The target was a type IV restriction endonuclease Mrr domain-containing protein from Alphaproteobacteria, possibly represented here by a single domain. Its site centred on a helix bearing the acidic residues Asp45, Asp51, Asp52 and Glu55, together with the following loop and nearby Gln29 — a surface approached by an antibody Fv.Target sequence: MEDYDGFSERVSRLGLAPLVTEAETALSQFELLLRETKHANGTKDLRIAIDDGFEAAGDWTKLTVGGIDWRKSNRNGGAIGVEVQVSGRSDLLAVDVLHLKTEISSGHIDAGIIIVPDDKTSKFLTDRTPNFRTAKKHVELHASDLPIRIIAFEHDGIGPPLKKMRTNLGKL

Starting Fv: VH: EVQLQQSGAELVKPGASVKLSCKASGYTSPNLFVHWVKQRPGRGLEWIGRIFEPYGTTKYNLKFKSKATLTVDKPSSTAYMQLSSLTSEDSAVYYCARRLFGSPPRGFYWGQGTTLTVSS VL: QAVVTQESALTTSPGETVTLTCRSSTGAVTDGNYANWVQEKPRHLFTGLIGGTSNRMPGVPARFSGSLIGNKAALTITGAQTEDEAIYFCALREGNLIVFGGGTKLTVL

Here is the predicted structure of the unmutated complex.
């Protein structure tokens, strides 16, 4: 986890801490088990689980306009925006950072969160999967003056490889 | 294999309330999204809302927000939908449709439906 | 408000390939819409066929496949059978809602 431009201070001052906690909790709603073999795991199942974590939390809105994945506001009109990058090319992470920059600058959100796999977990996912090191690089290059948090999640243990899109329901 | 059993047909008077049930069996996961859908004869499907069983968090179609109340009983894996202030427009077949949290195919298992008739 | 549009009726013959489509008024259908396909047979028998655009539900025959074609979700039945005569609904996640199409009545003659 890495914070930029006083993320925690801004979040606290605007009463957004509960929303940040909800976003972090969304990542804990499932047990991520994967095969610890390089590039052995697909990412579509992982993205489904993350999206269902936000869906389960309630009032998070999935956006198709503005380039961010999830947004929620509090009663005072303050808002958190979330970008989830687990299956794109790592060099495209700069686009996600710029989306957050645009949304913060326009006032549509007051702080941004980027969710990526940590460096260890990303090695077992598809080739060129984004990771914490790459996310940190792009935020520092393009948006270090903005209230952004990077959250890097890790897998919980060893299990069967995450399956391709045409698999039937397996063990959870 | 997932099996859904909905409560039996209901005949009720206008102005009353009714509580429909949907019980799941055939798996042990408590992490379910339970959706409710209305079908009037010869018409399409209307999504009413959904509840996430572990937390009880809900989302509603605005058309149904004052009509339907979704709840769950986690120990029995039973979801409920209460329909209030019934009118003839509420006469329909009501389905529950369940899916597991975070699992492909992200598809639905459908109950057999409950026929509700609102008649004086 | 999103409107999801399907063909109202299609006719095919046993052994033919038929494709049903599902269009959104808000733009191109993507994997983020998590397209679902549901078959309704007589006496209100509902069977989930496809979830997440292309994932076949357990026990669903291999002749059913889901995809994105152009800007629409599609259900393809390769080698239609007489028992495939049914109404087919698509459902799309549109923002915080699930929106159903009007359904396609498939006739197999």
């Amino acid at each position: 986890m890495e914070d930029y431009d006083g993320f925690s201070e801004r979040v606290s001052r605007l009463g957004l801490a509960p929303l940040v906690t909800e976003a972090e909790t969304a990542l804990s709603q499932f047990e991520l088990l994967l095969r610890e073999t390089k590039h052995a795991n697909g990412t579509k199942d992982l993205r489904i689980a993350i999206d269902d974590g936000f869906e389960a939390a309630g009032d998070w809105t999935k956006l198709t306009v503005g380039g961010i994945d999830w947004r929620k506001s509090n009663r005072n009109g303050g808002a958190i925006g979330v970008e989830v990058q687990v299956s794109g090319r790592s060099d495209l992470l700069a686009v996600d950072v710029l989306h957050l920059k645009t949304e913060i600058s326009s006032g549509h959100i007051d702080a941004g969160i980027i969710i990526v796999p940590d460096d260890k977990t990303s090695k077992f996912l598809t080739d060129r999967t984004p990771n914490f090191r790459t996310a940190k690089k792009h935020v520092e290059l393009h948006a270090s003056d903005l209230p952004i948090r990077i959250i890097a999640f890790e897998h919980d243990g060893i299990g069967p490889p995450l399956k391709k899109m045409r698999t039937n329901l397996g063990k959870l | 294999e997932v099996q859904l059993q909905q409560s039996g047909a209901e005949l009720v008077k206008p102005g009353a309330s009714v509580k429909l049930s949907c019980k799941a069996s055939g798996y042990t996961s408590p992490n379910l999204f339970v959706h409710w859908v209305k079908q009037r004869p010869g018409r399409g499907l209307e999504w009413i809302g959904r509840i996430f069983e572990p937390y009880g968090t809900t989302k509603y179609n605005l058309k149904f927000k004052s009509k339907a109340t979704l709840t769950v009983d986690k120990p029995s894996s039973t979801a409920y939908m209460q329909l209030s202030s019934l009118t003839s427009e509420d006469s329909a077949v009501y389905y529950c449709a369940r899916r597991l949290f975070g699992s492909p195919p992200r598809g639905f298992y459908w109950g057999q439906g409950t026929t509700l008739t609102v008649s004086s | 408000q999103a409107v999801v549009t399907q063909e109202s009726a299609l006719t095919t013959s046993p052994g033919e390939t038929v494709t049903l489509t599902c269009r959104s008024s808000t733009g191109a259908v993507t994997d983020g819409n998590y397209a679902n396909w549901v078959q309704e047979k007589p006496r209100h028998l509902f069977t989930g066929l496809i979830g997440g655009t292309s994932n076949r539900m357990p026990g669903v025959p291999a002749r059913f496949s889901g995809s994105l074609i152009g800007n629409k979700a599609a259900l393809t039945i390769t080698g239609a059978q007489t028992e495939d005569e049914a109404i087919y609904f698509c459902a799309l996640r549109e923002g915080n809602l699930i929106v159903f199409g009007g359904g396609t009545k498939l006739t197999v003659l």

Numbering runs sequentially along each chain. Antibody residues are labelled heavy or light, and all others belong to the target. The structures and binding effects are computed estimates that only experiments could confirm.

The first design, light Arg93Gln, ranked better than the start. The arginine had formed a salt bridge with Glu55 while lying against Lys62. Glutamine kept the Lys62 packing and reached Glu55 through a hydrogen bond, and heavy Thr57 gained contact with Gly58. A neutral polar side chain may suit a position between opposite charges, since it can engage one without repelling the other. This became the running best.

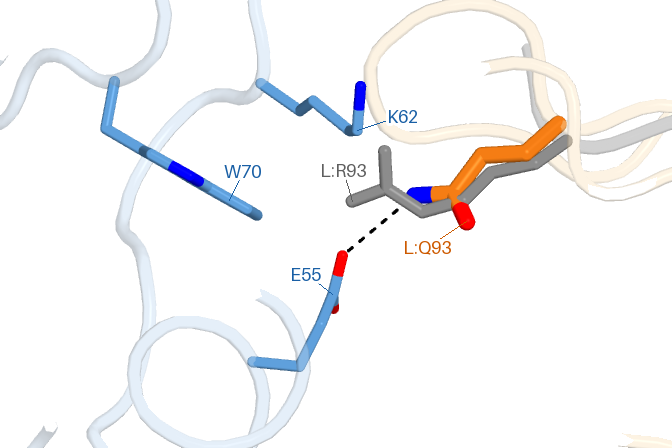
Light Arg93Gln beside Glu55, Lys62 and Trp70, with the old side chain gray, the new one orange and target residues blue. Dashes in these pictures mark polar contacts in a single prediction; the text follows the consensus of the predictions, so the two can differ.

Heavy Phe101Val was predicted to impair binding. In CDR-H3, the phenylalanine ring had covered Gln29, Asp52, Gly53 and Ala56, whereas valine reached only Asp52. The pose shifted and light Asn96 lost its hydrogen bonds. Glycine and alanine leave a helix surface open, and valine was probably too short to cover it. Phenylalanine stayed.

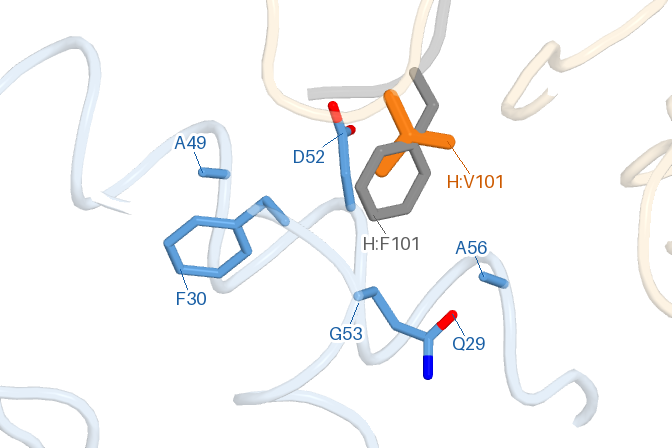
Heavy Phe101Val with Gln29, Asp52, Gly53 and Ala56.

Light Asn96Asp left the ranking about the same. Aspartate, similar in shape to asparagine, still packed on Thr61 and bonded to the Lys62 backbone, but lost the hydrogen bond to Thr61. That bond apparently mattered little, and the running best was unchanged.

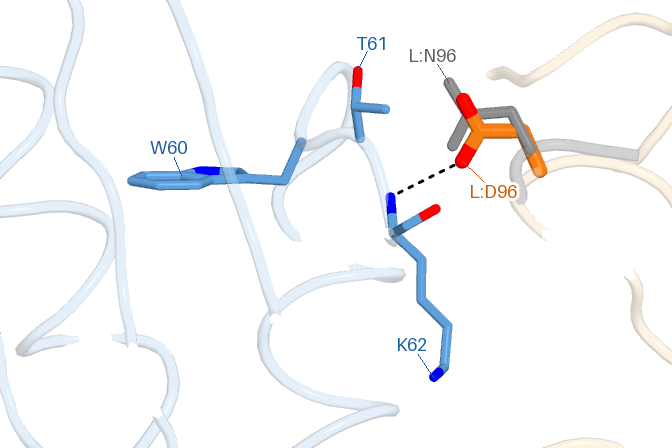
Light Asn96Asp beside Trp60, Thr61 and Lys62.

With heavy Pro104Ile, the modelled interface neither improved nor deteriorated appreciably. Isoleucine rested on Asp45 as proline had, so the larger nonpolar side chain found no new partner. It was not adopted.

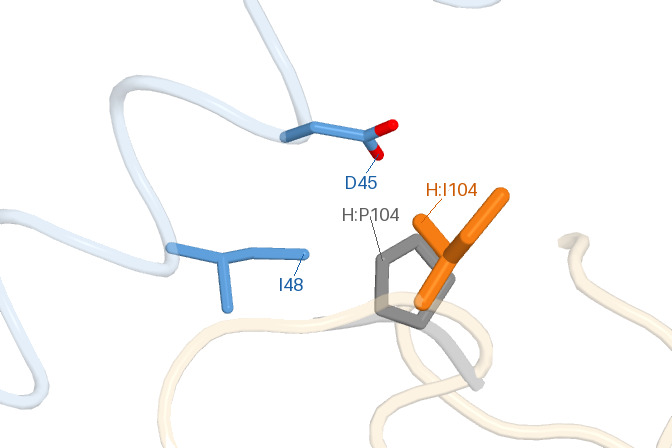
Heavy Pro104Ile near Asp45 and Ile48.

Heavy Ser103Thr combined with light Asn96His ranked worse. Threonine, like serine, only grazed Ile48, while histidine gave up the asparagine's contacts with Thr61 and Lys62. Losing hold of that loop was the likelier cause, although the pairing left this unproven. Both were discarded.

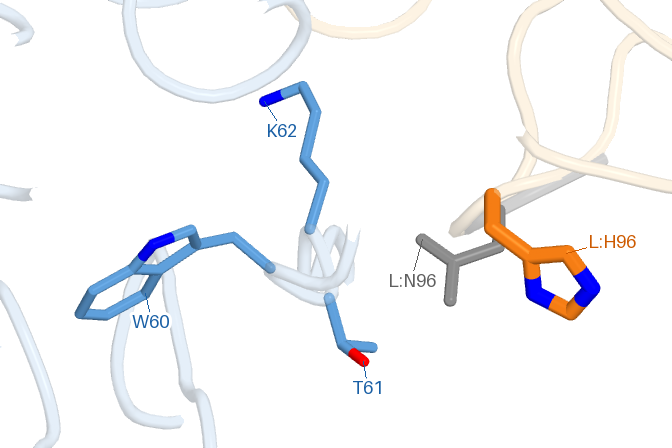
Light Asn96His with Trp60, Thr61 and Lys62.

The modelled interface improved with heavy Ser103Leu and light Asn33His. Where serine had merely brushed Ile48, leucine settled among Phe30, Leu32, Asp45, Leu46, Ala49 and Leu162. Heavy Phe101 also reached Phe30, though heavy Gly102 lost its backbone bond to Asp52. Light position 33 had no stable contact before or after. Burying leucine in a largely hydrophobic pocket was therefore the plausible explanation, but it was not tested alone. Both substitutions entered the running best.

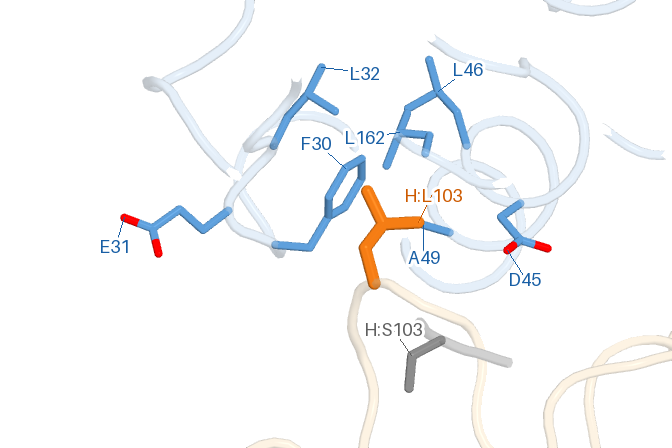
Heavy Ser103Leu among Phe30, Leu32, Asp45, Leu46, Ala49 and Leu162.

Heavy Phe33His with light Tyr34Phe ranked far worse. Heavy Phe33, in CDR-H1, had lain across Asp52, Glu55 and Ala56, and histidine retained only Ala56. Light Tyr34, in CDR-L1, had hydrogen-bonded to Asp51 and Lys62, which phenylalanine cannot do without a hydroxyl; only the Ile48 packing remained. The pose moved as well. Either loss could have been costly, and neither substitution was kept.

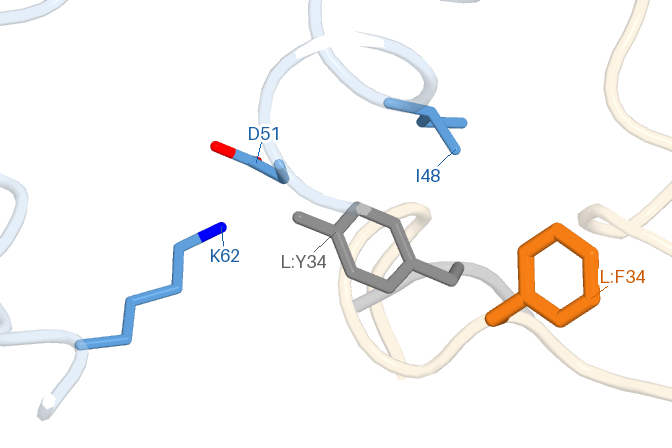
Light Tyr34Phe near Ile48, Asp51 and Lys62.

Heavy Phe52Tyr together with heavy Gly102Asp was predicted to improve binding. Tyrosine packed on Ala56 just as phenylalanine had, and aspartate only skimmed Ala49. Heavy Arg50 and heavy Lys59 actually lost some packing on Glu55, so the contacts did not explain the gain. The pair was carried forward in the new running best.

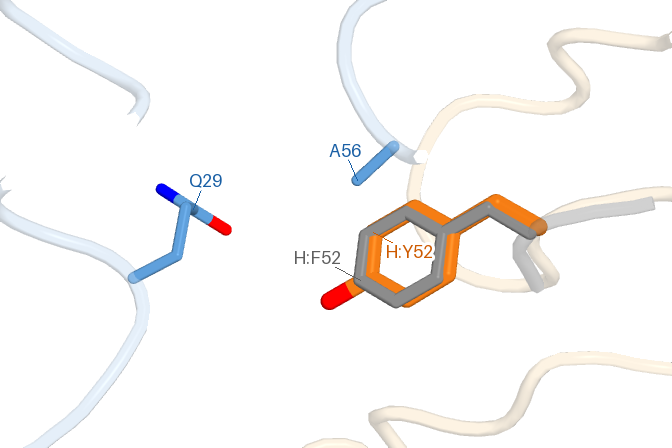
Heavy Phe52Tyr beside Gln29 and Ala56.

On combining heavy Leu103Ser and heavy Pro104Arg, the modelled interface deteriorated sharply. Serine vacated the hydrophobic pocket, and arginine, while packing on Asp45, brought its positive charge close to Lys163. The pose shifted, and heavy Pro105 left Asp45 and Ile48. A new salt bridge from heavy Arg106 to Asp52 evidently did not compensate, and the design was dropped.

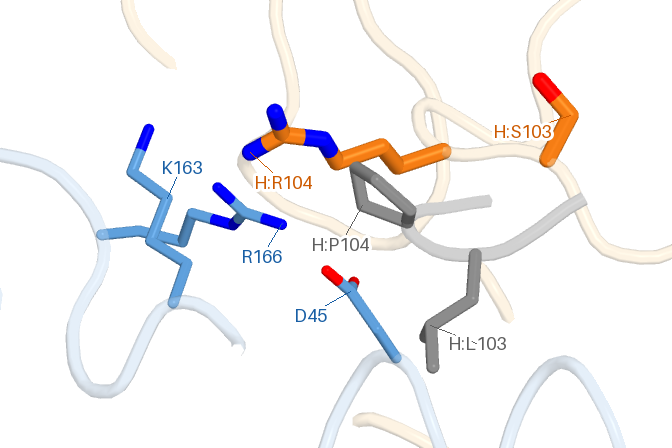
Heavy Leu103Ser and Pro104Arg near Asp45, Lys163 and Arg166, with the old binder laid onto the new pose.

Heavy Phe33Ile plus heavy Thr57Met ranked much worse than the running best. Isoleucine kept only the Ala56 contact, suggesting that hydrophobicity alone could not replace a broad ring. In CDR-H2, methionine still touched Gly58 but lacked the hydroxyl with which threonine could bond to the Ala56 backbone. Neighbouring heavy Tyr55 also lost its contacts. The effects could not be separated, and both were set aside.

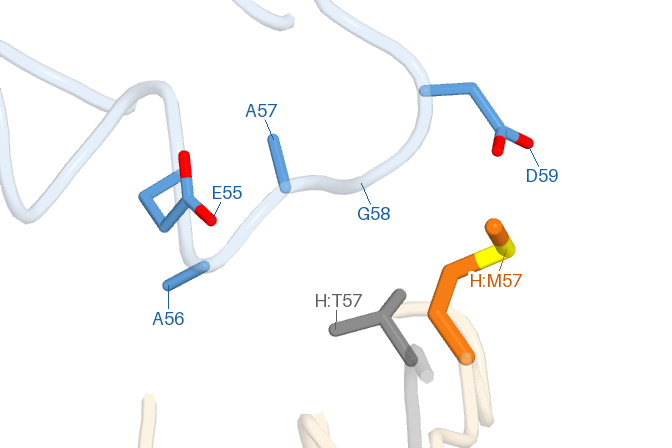
Heavy Thr57Met along the stretch from Glu55 to Asp59.

Heavy Phe33Tyr with heavy Tyr55Arg was predicted to impair binding severely. The new tyrosine made hydrogen bonds to Asp52 and the Ala56 backbone but no longer packed on Glu55. Arginine made only glancing contacts where heavy Tyr55 had bonded to Gln29 and rested on Ala56, and heavy Thr57 lost packing too. Added hydrogen bonds do not guarantee a gain, since polar groups must shed water to form them. The running best stood.

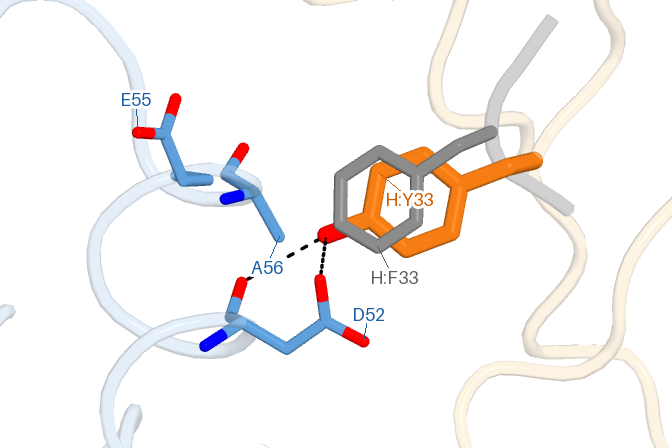
Heavy Phe33Tyr with Asp52, Glu55 and Ala56.

The design carrying heavy Arg50Asn and heavy Phe101Lys also ranked far worse. Arginine had held Glu55 through a salt bridge and a bond to its backbone, and phenylalanine had spanned the surface from Phe30 to Ala56. Neither replacement maintained any contact. The pose changed, and heavy Lys59 lost its own bridge to Glu55. Asparagine was probably too short, and lysine poorly suited to a ring's packing role. Neither was retained.

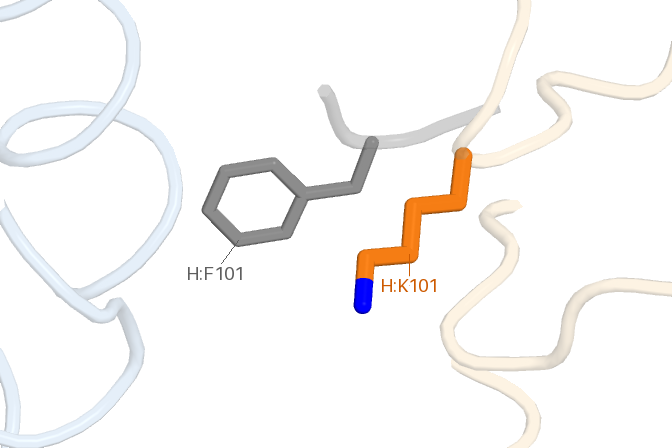
Heavy Phe101Lys with the old binder laid onto the new pose and no target residue near enough to be drawn.

Heavy Lys59Ser and heavy Pro105Met together brought a large deterioration of the modelled interface. Serine lost the lysine's salt bridge to Glu55 and its bond to the Trp60 backbone. Methionine preserved proline's packing on Asp45 and Ile48 and added Ala49, but heavy Phe101 slipped off Phe30. The missing charge, or the loss of proline's restraint on the loop, may have been responsible. Both were rejected.

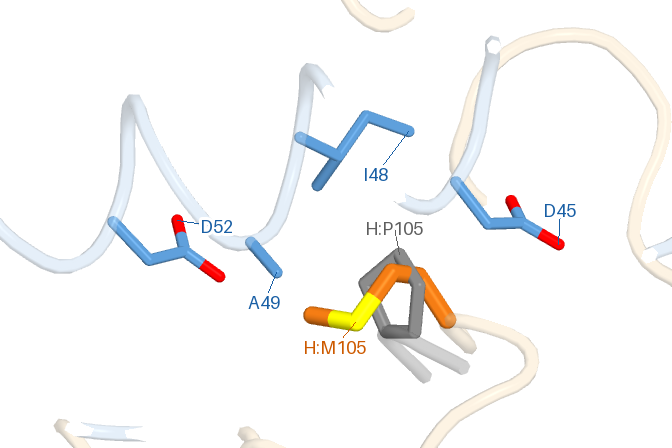
Heavy Pro105Met beside Asp45, Ile48, Ala49 and Asp52.

Pairing heavy Pro104Asn with light Gly52Glu gave a much worse ranking. Asparagine made no lasting contact. In CDR-L2, glutamate packed on Ile48 and formed a backbone bond to Lys44, but heavy Leu103 lost Ala49 and light Ser54 lost a bond to Lys163. An acidic side chain may have been unwelcome where glycine had sat near Asp45, or CDR-H3 may have loosened without proline. The running best remained.

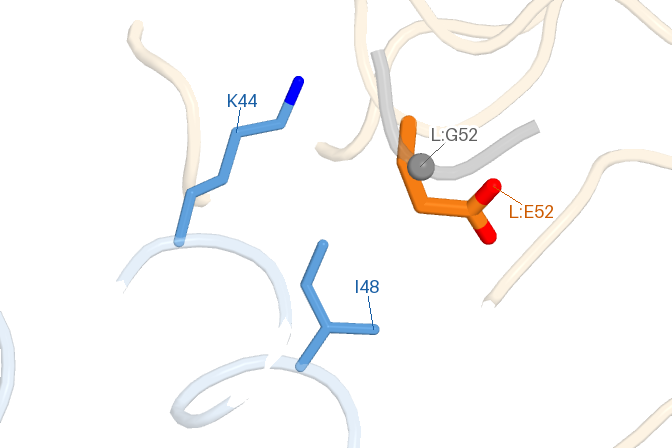
Light Gly52Glu near Lys44 and Ile48.

Heavy Tyr55Asn made little difference to predicted binding. Asparagine gave up the tyrosine's Gln29 contacts and Ala56 packing, and instead bonded to the Ala56 backbone, a role that heavy Thr57 relinquished. A ring thus seemed dispensable here when another contact was available. The substitution was not carried forward.

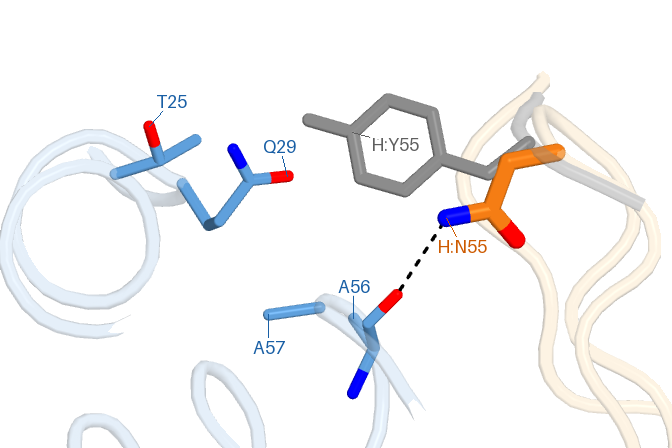
Heavy Tyr55Asn with Thr25, Gln29, Ala56 and Ala57.

Heavy Pro104Arg on its own ranked far worse. Proline had scarcely touched Asp45, whereas arginine bonded to the Pro161 backbone and packed on Leu162. However, heavy Leu103 lost contact with Asp45 and light Asn55 lost its bond to Lys163. Since isoleucine had been tolerated in an earlier background, the likely problem was a long, positive side chain near Lys163 disturbing its neighbours. Proline stayed.

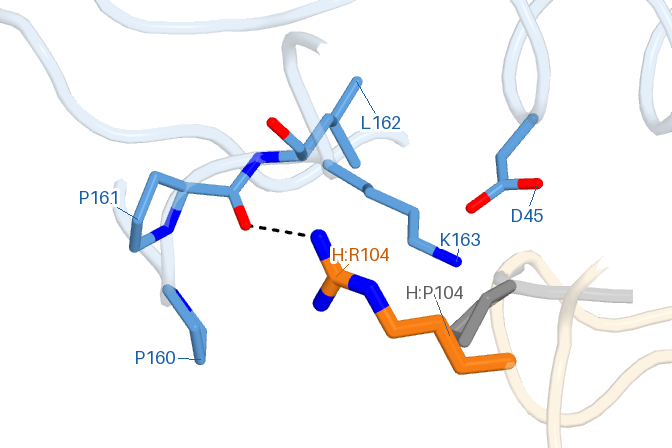
Heavy Pro104Arg near Asp45 and the segment from Pro160 to Lys163.

The best design overall was the one that added heavy Phe52Tyr and heavy Gly102Asp to light Arg93Gln, heavy Ser103Leu and light Asn33His. It ranked far better than the start, and its interface was predicted with confidence.

Final Fv: VH: EVQLQQSGAELVKPGASVKLSCKASGYTSPNLFVHWVKQRPGRGLEWIGRIYEPYGTTKYNLKFKSKATLTVDKPSSTAYMQLSSLTSEDSAVYYCARRLFDLPPRGFYWGQGTTLTVSS VL: QAVVTQESALTTSPGETVTLTCRSSTGAVTDGHYANWVQEKPRHLFTGLIGGTSNRMPGVPARFSGSLIGNKAALTITGAQTEDEAIYFCALQEGNLIVFGGGTKLTVL

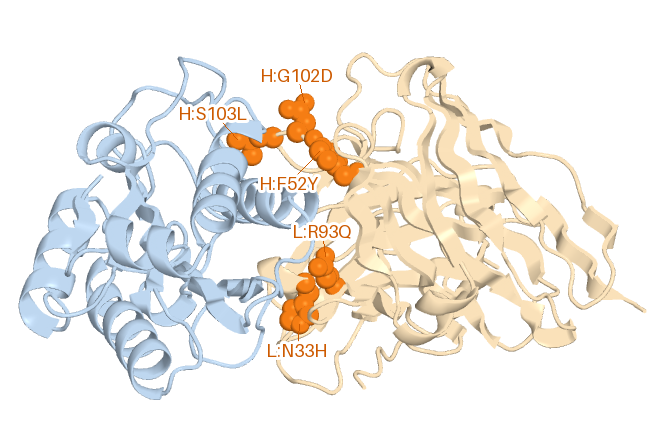
The final complex, with the target pale blue, the binder pale orange and side chains that differ from the start as orange spheres.

For this target, the predictions favored a nonpolar core in CDR-H3: leucine at heavy 103 in the pocket lined by Phe30, Leu32, Leu46 and Leu162, and phenylalanine at heavy 101 over Gly53 and Ala56. Around it, they favored heavy Arg50, Lys59 and Arg99 facing Glu55 and Asp52, with neutral glutamine at light 93 between Glu55 and Lys62. Heavy Phe33 on the helix, the hydroxyls of light Tyr34 and heavy Thr57, and light Asn96 against the loop also appeared worth keeping, although much of that evidence came from paired substitutions and aspartate was tolerated at light 96. The predictions argued against shrinking the core side chains, removing the positive partners of Glu55 from the heavy chain, or placing arginine at heavy 104, even when a substitution offered new contacts.